Reshaping a nanobody against an Aeribacillus LHH domain

The target was an LHH domain-containing protein from Aeribacillus, possibly just one domain of it.

Target sequence: MIGKTGDEVDGKGTGKFSKYDVGLYKEIKGVPRLDAHHVGQKAIMKKFIRNYDPNNAPAILIPKAGHTRKGPRGIVLRSSKGIESVRQLLARDIMELRRVYPDIPNSQLRKLIELNKQLYPEMRRR

The binder was a nanobody, numbered here sequentially along its chain.

Starting sequence: QVQLVESGGGLVQAGGSLRLSCAASGSISRFIRLGWYRQAPGKQRELVAAILVFDILKYADSVKGRFTLSRDNAKNTVYLQMNSLKPEDTAVYYCNVYSGVDYWGQGTQVTVSS

Here is the predicted structure of the unmutated complex.
């Protein structure tokens, strides 16, 4: 547990992010050759989350599709068919990430799930 | 509801130091992002330093190497150590925490005289 009681943590201001880092979109975007990819997908999240703010939404840094992915197997799945909840959307988007980027560490996928659960109460029901 | 109280601002000569404190009314370990923003007259509020998700530290380029962000979970307090202050650092400094909703302190004035 990182919540160290009584500890002071002096920061190191690197500001650098790399492939598969997870964070809020506005905090991790803008790294050359990487896209900050929303998880869940923002167009569908807007349908389920009141006052959804895509700038403060969970995202992961992935290689740009034009450099590593081609054709219909890319990560950008836009259909909302069959998605009736944010939990279903999150599960779909995590499976898509694993399919397209099989080398994503499980720890980073867990961070995406936990961050969505922390931000959106709708994820904790059902 | 979270209340944030900033302290430690004031008037200081260029080259001097100040340490800002932000005391929170609850456990700071629950927040996804916490840190400091500042706003100079006629300017937009800008990020100074933050502990981001997963304890990643970020500093504005203009303060890197001069300011140090830290926290004390037992005291529910976030600190900003500000060294080698410049007149350009003059602003109202705001503590901010985020947990799905942004909470802001009322701000503390920092004035750096030349």
């Amino acid at each position: 547990m990182i919540g160290k009681t009584g500890d002071e943590v002096d920061g190191k201001g690197t500001g650098k992010f790399s492939k598969y880092d997870v964070g809020l979109y506005k905090e991790i975007k803008g790294v050359p050759r990487l896209d900050a990819h929303h998880v869940g997908q923002k167009a569908i999240m807007k349908k389920f989350i009141r006052n959804y703010d895509p700038n403060n939404a969970p995202a992961i840094l992935i290689p740009k599709a034009g450099h590593t992915r081609k054709g219909p197997r890319g990560i950008v799945l836009r259909s909302s068919k069959g998605i009736e909840s944010v939990r279903q959307l999150l599960a779909r988007d995590i499976m898509e990430l694993r399919r397209v980027y099989p080398d994503i560490p499980n720890s980073q996928l867990r961070k995406l799930i936990e961050l969505n659960k922390q931000l959106y109460p709708e994820m904790r029901r059902r | 509801q979270v209340q944030l109280v900033e302290s430690g601002g004031g008037l200081v000569q260029a080259g001097g130091s100040l340490r800002l404190s932000c005391a929170a009314s609850g456990s700071i370990s629950r927040f996804i992002r916490l840190g400091w923003y500042r706003q100079a007259p006629g300017k937009q509020r800008e990020l100074v330093a933050a502990i981001l998700v997963f304890d990643i530290l970020k500093y504005a380029d203009s303060v890197k190497g001069r300011f140090t962000l830290s926290r004390d979970n037992a005291k529910n307090t976030v600190y900003l150590q500000m060294n080698s202050l410049k007149p350009e650092d003059t602003a109202v400094y705001y503590c901010n925490v985020y947990s799905g909703v942004d909470y802001w302190g009322q701000g503390t004035q920092v004035t750096v005289s030349s």

The site combined greasy target residues (Phe17, Val22, Leu24, Leu115 and Leu119) with polar ones (Lys26, Glu27, Asn56 and Gln118). The binder met it with CDR1 residues 32 and 33, the CDR2 stretch from 52 to 59, and CDR3 residue 98. Every structure and binding change that follows was a model's prediction, not an observation. Each variant was built on the best design so far, the working design, and compared with it.

1. We began with p.Leu52Phe + p.Tyr98Arg. Binder Leu52 had rested against target Glu27, and binder Tyr98 against target Leu24, Asn56 and Leu119. With these swaps in place, the binder was predicted to fall far below the working design. No reliable pose emerged. A charge among leucines or crowding beside target Glu27 might have been responsible.

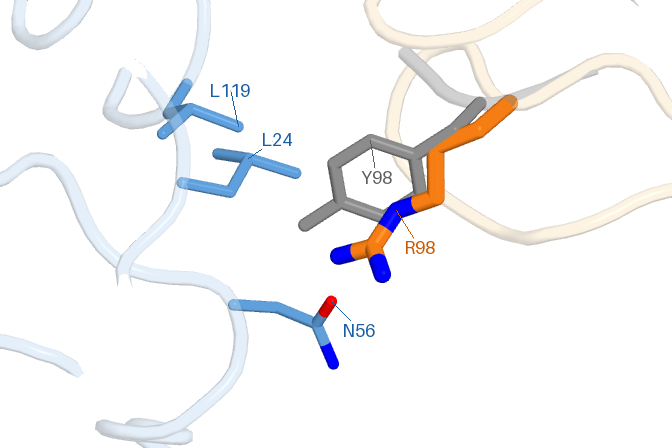
Binder p.Tyr98Arg with target Leu24, Asn56 and Leu119, showing the old side chain in gray, the new in orange and the target in blue. Each close-up shows one of several predicted models, with close polar atoms joined by dashes; a bond that most other predictions lack is treated as absent in the text.

2. In p.Asp55Asn + p.Tyr98Phe, the aspartate had lacked a steady partner, while the tyrosine had touched target Leu24, Asn56 and Leu119. Once these swaps were made, the binder was predicted to bind more tightly, and this became the working design. The pose shifted, with binder Phe98 keeping those neighbors and Asn55 still free. Losing the hydroxyl may have suited the leucines, though losing the charge could also have mattered.

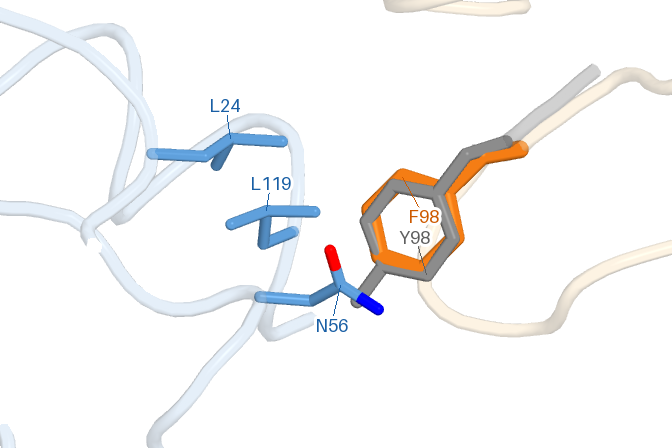
Binder p.Tyr98Phe with target Leu24, Asn56 and Leu119.

3. Next came p.Ile32Thr + p.Asn55Ser. Binder Ile32 had leaned on target Leu24 and Leu119, and binder Asn55 had no lasting contact. The pair was a predicted setback for binding. Binder Thr32 met only target Gln118, and binder Ser55 grazed target Asp10. Threonine was probably too small and polar to cover the leucines.

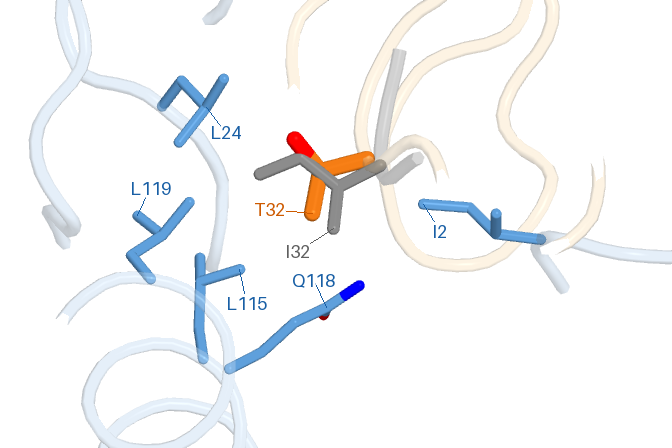
Binder p.Ile32Thr with target Leu24, Leu115, Gln118 and Leu119.

4. In p.Ile32Tyr + p.Phe54Gln, the isoleucine had touched target Leu24 and Leu119, and the phenylalanine target Val22, Lys111 and Leu115. The thing to know was that predicted binding stayed about the same, so neither swap was kept. In a shifted pose, binder Tyr32 covered target Leu115, Gln118 and Leu119, binder Gln54 hydrogen-bonded to the target's Val22 backbone, and binder Arg30 reached target Gln118. These gains perhaps offset the lost packing.

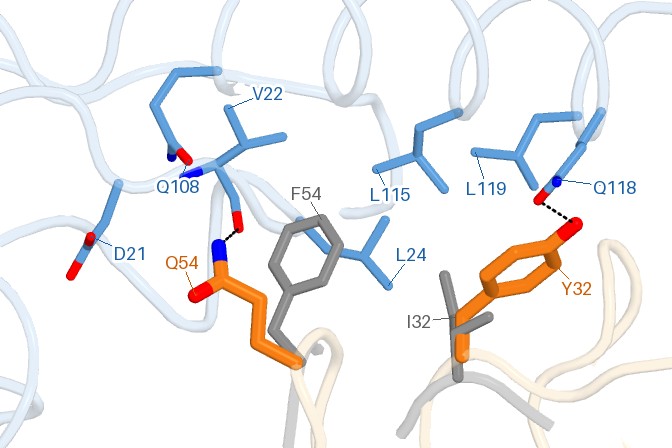
Binder p.Ile32Tyr + p.Phe54Gln with target Val22, Leu24, Leu115, Gln118 and Leu119.

5. Then came p.Val53Pro + p.Ile56Val. Binder Val53 had sat on target Leu24 and Leu115, while binder Ile56 only brushed target Asp10 and Phe17. The model said the pair strengthened the interface, and both were carried forward. Binder Pro53 kept the leucines, and binder Val56 settled against target Phe17. Proline may have stiffened the loop, or the shorter valine may have fitted more snugly.

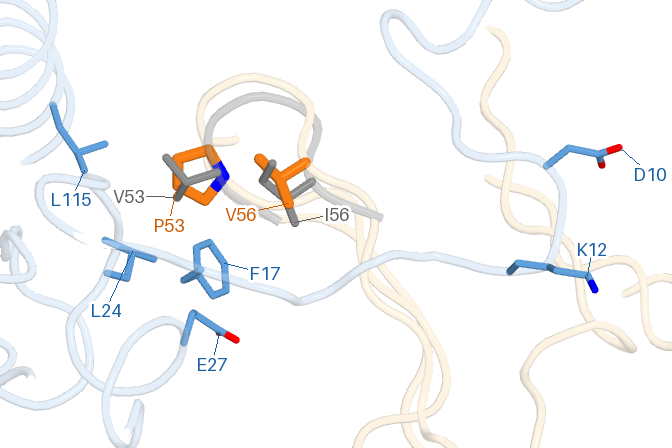
Binder p.Val53Pro + p.Ile56Val with target Asp10, Phe17, Leu24 and Leu115.

6. In p.Phe54Glu + p.Leu57Ala, the ring had lain against target Val22, Lys111 and Leu115, and the leucine against target Val9. The computed effect on binding was strongly unfavorable. The pose moved, binder Glu54 landed beside target Asp21, and binder Ala57 skimmed target residues 13 to 15. Binder Pro53 lost target Leu24, although binder Leu52 gained target Phe17. Repulsion between the acids probably compounded the loss of hydrophobic contact.

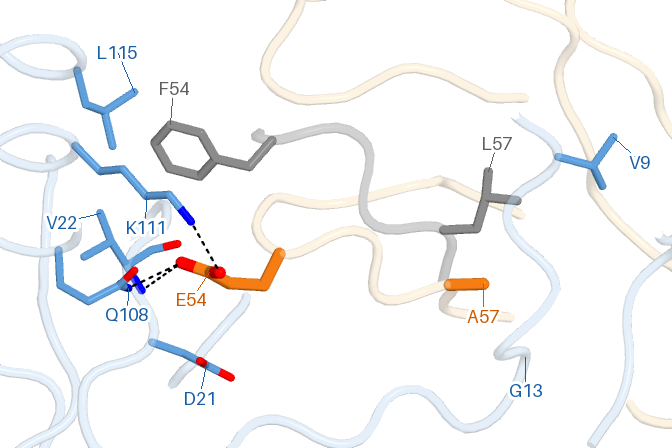
Binder p.Phe54Glu + p.Leu57Ala with target Val9, Asp21, Val22, Lys111 and Leu115.

7. The pair p.Pro53Val + p.Asn55Asp restored starting residues. The proline had touched target Leu24 and Leu115, and the asparagine nothing consistently. With these in place, the binder underperformed the working design in the prediction. Binder Val53 traded target Leu24 for Gly23, binder Asp55 stayed unpartnered, and binder Ile32 lost target Gln118. The loop may have seated less well, but either swap could have been the cause.

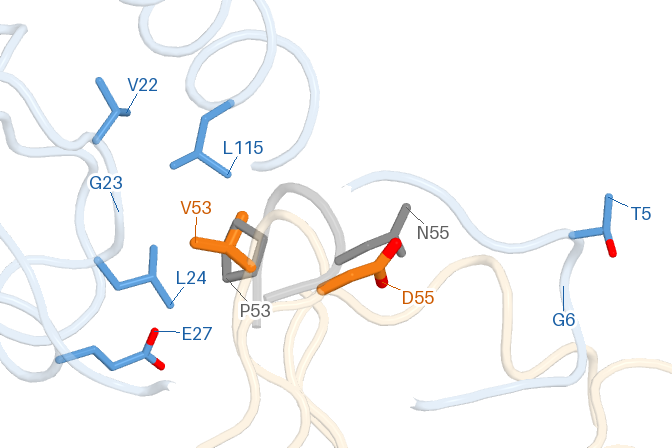
Binder p.Pro53Val + p.Asn55Asp with target Gly23, Leu24 and Leu115.

8. In p.Leu57Tyr + p.Phe98Ile, the leucine had touched target Val9, and the phenylalanine target Leu24, Asn56 and Leu119. So altered, the binder was expected to bind far more loosely. The pose shifted, binder Tyr57 met target Gly6, and binder Ile98 retained only target Asn56. Binder Arg33 lost its hydrogen bond to that asparagine, and binder Val56 left target Phe17. Isoleucine probably lacked the ring's reach toward the leucines.

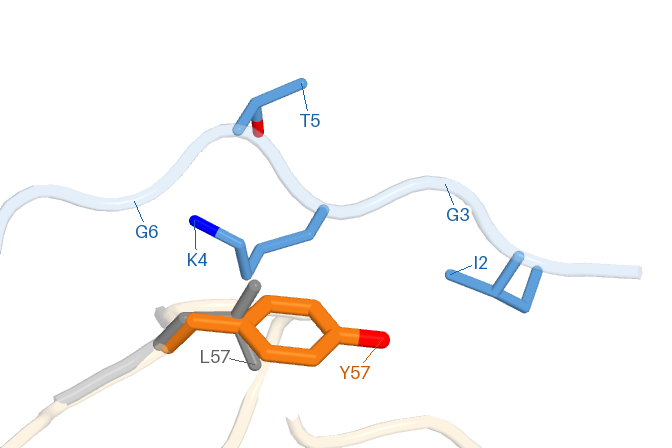
Binder p.Leu57Tyr with target Lys4, Thr5 and Gly6, the old binder overlaid on the new pose.

9. Next was p.Leu52Phe + p.Asp102Glu. Binder Leu52 had rested on target Glu27, and binder Asp102, in CDR3, had grazed target Asn56. Introduced together, the swaps were a modelled setback. Binder Phe52 still touched target Glu27, binder Glu102 had no steady partner, and the salt bridge from binder Arg33 to target Glu27 disappeared. The larger ring may have disturbed that ion pair.

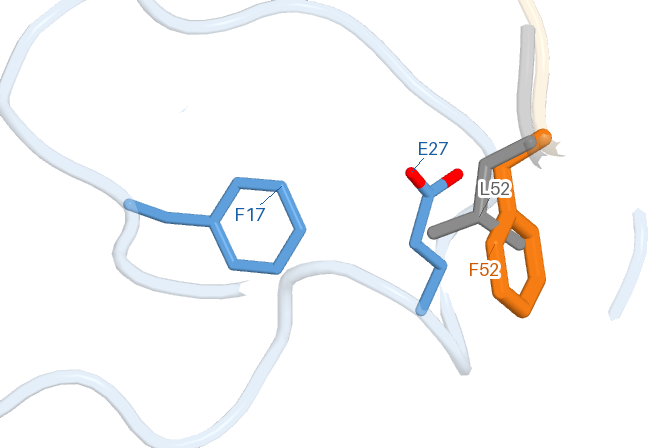
Binder p.Leu52Phe with target Phe17 and Glu27.

10. Then came p.Ile32Leu + p.Pro53Val + p.Val56Ile + p.Ser99Asn. Binder Ile32 had touched target Leu24, Leu115, Gln118 and Leu119; binder Pro53, target Leu24 and Leu115; and binder Val56, target Phe17. Binder Ser99 had brushed target Leu119. The thing to know was that the predicted interaction hardly changed, and the working design stood. The pose shifted and packing thinned at binder positions 32 and 56. New hydrogen bonds perhaps compensated, joining the backbones of binder Asn55 and target Lys12, and binder Asp102 to target Asn56.

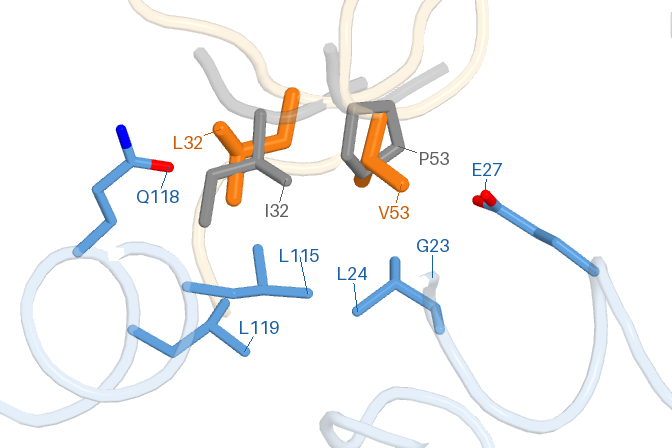
Binder p.Ile32Leu + p.Pro53Val with target Gly23, Leu24, Leu115 and Leu119.

11. In p.Leu52Tyr + p.Leu57Arg, the leucines had touched target Glu27 and Val9, respectively. The model said the swaps weakened the interface. In a shifted pose, binder Tyr52 stayed on target Glu27, while binder Arg57 only skimmed target Asp10 and Gly13. Binder Lys58 picked up target Phe17 and the Glu27 backbone, apparently too little to repay the added bulk or lost packing.

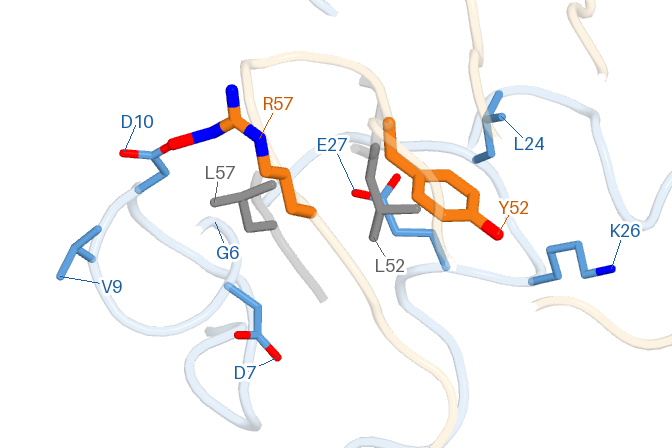
Binder p.Leu52Tyr + p.Leu57Arg with target Val9, Asp10 and Glu27.

12. In p.Ile32Leu + p.Val56Thr, the isoleucine had covered target Leu24, Leu115, Gln118 and Leu119, and the valine target Phe17. The computed effect was essentially null, and neither swap was retained. Binder Leu32 kept all but target Leu24, and binder Thr56, shaped much like valine, kept target Phe17. Binder Lys58 gained a salt bridge and a hydrogen bond with target Glu27; the contacts did not explain why no benefit followed.

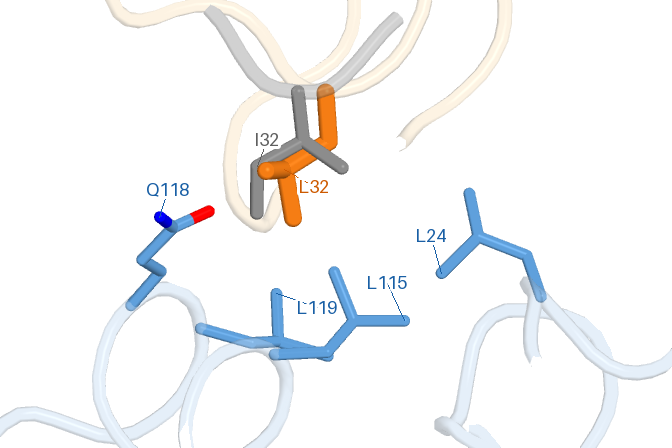
Binder p.Ile32Leu with target Leu24, Leu115, Gln118 and Leu119.

13. In p.Leu57Tyr + p.Tyr59Trp, the leucine had touched target Val9, and the tyrosine had no regular partner. With both in place, the binder roughly matched the working design in predicted binding and was set aside. The pose shifted, bringing both rings and binder framework residues Thr68 and Leu69 against the target's N-terminal stretch around Lys4. This looked like an exchange of comparable contacts.

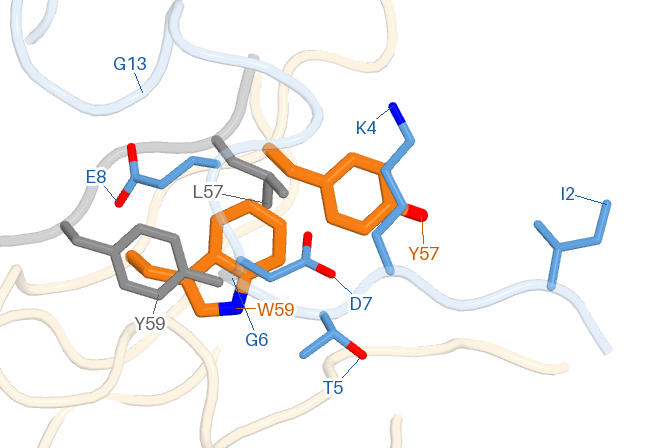
Binder p.Leu57Tyr + p.Tyr59Trp with target Lys4, Thr5 and Gly6.

14. Next came p.Phe31Met + p.Ile32Leu + p.Leu57Thr + p.Ser99Asn. Binder Phe31 had no steady contact, and binder Ile32 had covered target Leu24, Leu115, Gln118 and Leu119. Binder Leu57 had touched target Val9, and binder Ser99 had brushed target Leu119. Once these swaps were made, the binder was predicted to bind more tightly, and it became the working design. In a shifted pose, binder Thr57 formed a backbone-to-backbone hydrogen bond with target Gly15, and binder Lys58 salt-bridged target Glu27. Binder Leu32 lost only target Leu24, while binder Met31 and Asn99 sat free. Threonine favors extended backbones and may have helped the pairing, though no swap was isolated.

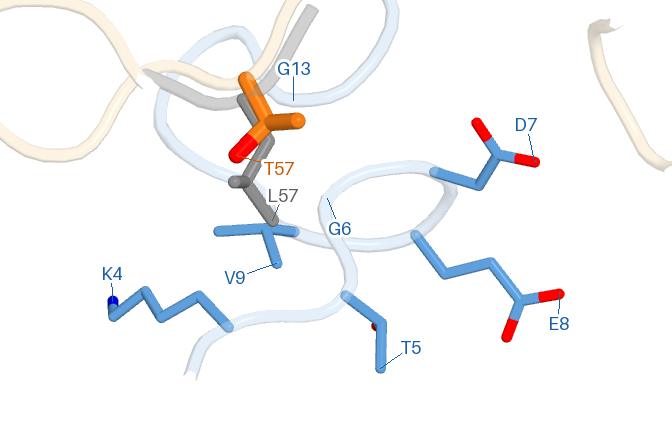
Binder p.Leu57Thr with target Glu8, Val9 and Gly13.

15. Then came p.Leu32Phe + p.Leu52His + p.Tyr59Leu + p.Phe98Met. Binder Leu32 had touched target Leu115, Gln118 and Leu119; binder Leu52, target Glu27; and binder Phe98, target Leu24, Asn56 and Leu119. Binder Tyr59 had been free. Together, the swaps were a large predicted setback. No dependable pose was found, so the cause stayed unclear, though reshaping several packing residues at once may have spoiled the fit.

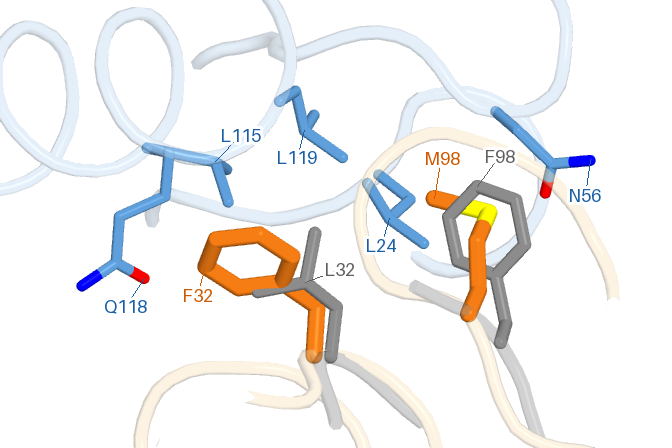
Binder p.Leu32Phe + p.Phe98Met with target Leu24, Asn56, Leu115, Gln118 and Leu119.

16. In p.Lys58Tyr + p.Phe98Arg, the lysine had touched target Gly15 and bonded to target Glu27, while the phenylalanine had met target Leu24, Asn56 and Leu119. The thing to know was that predicted binding stayed about level, so the working design remained. The pose, however, was different. Binder Tyr58 now occupied target Asn56 and Leu119, and binder Arg98 hydrogen-bonded to target Gln118, near Pro121 and the like-charged Arg124. Another ring had apparently taken over the vacated patch.

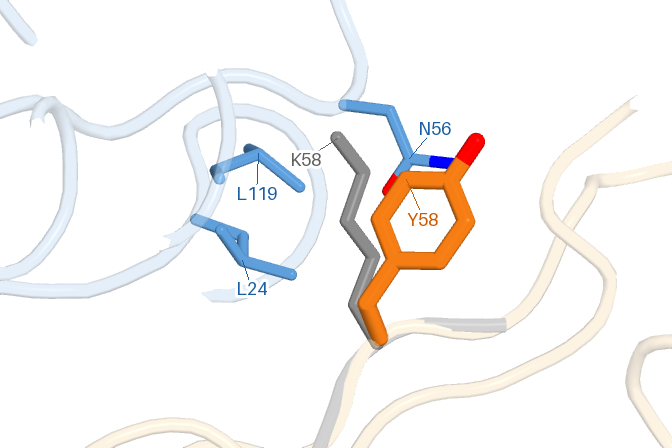
Binder p.Lys58Tyr with target Leu24, Asn56 and Leu119, the old binder overlaid on the new pose.

17. In p.Arg33Leu + p.Thr57Asn, the arginine had salt-bridged target Glu27 and hydrogen-bonded to target Asn56, despite nearby target Lys26. The threonine had paired with the target's Gly15 backbone. The model said the swaps greatly weakened the interface, and it gave no trustworthy pose. Leucine could make neither of arginine's bonds, a likely cause, although asparagine may also have unsettled the backbone pairing.

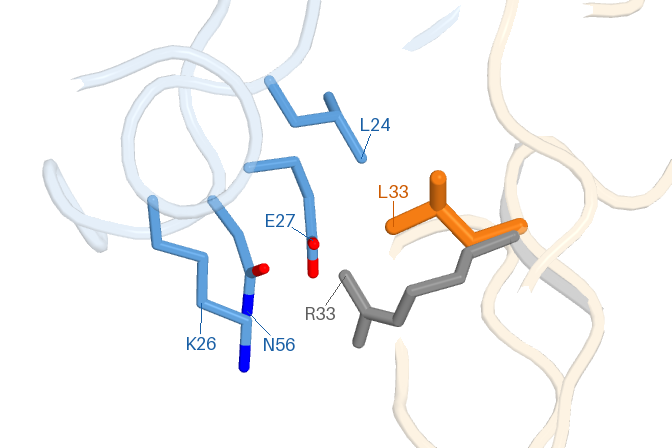
Binder p.Arg33Leu with target Leu24, Lys26, Glu27 and Asn56, the variant overlaid on the earlier design's pose.

The best design overall was variant 14, carrying p.Phe31Met + p.Ile32Leu + p.Val53Pro + p.Asp55Asn + p.Ile56Val + p.Leu57Thr + p.Tyr98Phe + p.Ser99Asn. It was predicted to bind far better than the start, with moderate confidence in its interface.

Final sequence: QVQLVESGGGLVQAGGSLRLSCAASGSISRMLRLGWYRQAPGKQRELVAAILPFNVTKYADSVKGRFTLSRDNAKNTVYLQMNSLKPEDTAVYYCNVFNGVDYWGQGTQVTVSS

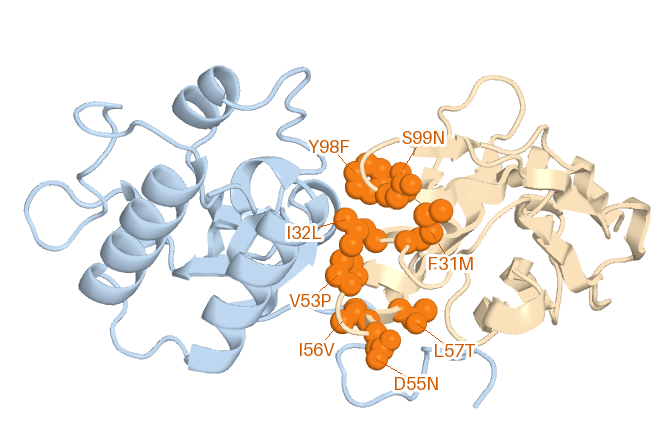
The whole final complex, with the target pale blue, the binder pale orange and side chains that differ from the start as orange spheres.

So what did this target want? The predictions favored hydrophobic cover for its Val22, Leu24, Leu115 and Leu119: from the binder, a sizeable nonpolar residue at 32, proline at 53, and phenylalanine at 54 and 98. They favored binder Arg33 and Lys58 pairing with target Glu27, with leucine beside it at 52. Compact, branched residues suited binder positions 56 and 57, against target Phe17 and the Gly15 backbone.

Since swaps always came in groups, the cautions were tentative. The predictions argued against binder rings at 52, threonine at 32, an acid at 54 near target Asp21, and removing Arg33. They also disfavored giving up the ring at binder position 98, which was tolerated only when another ring took its place on the target.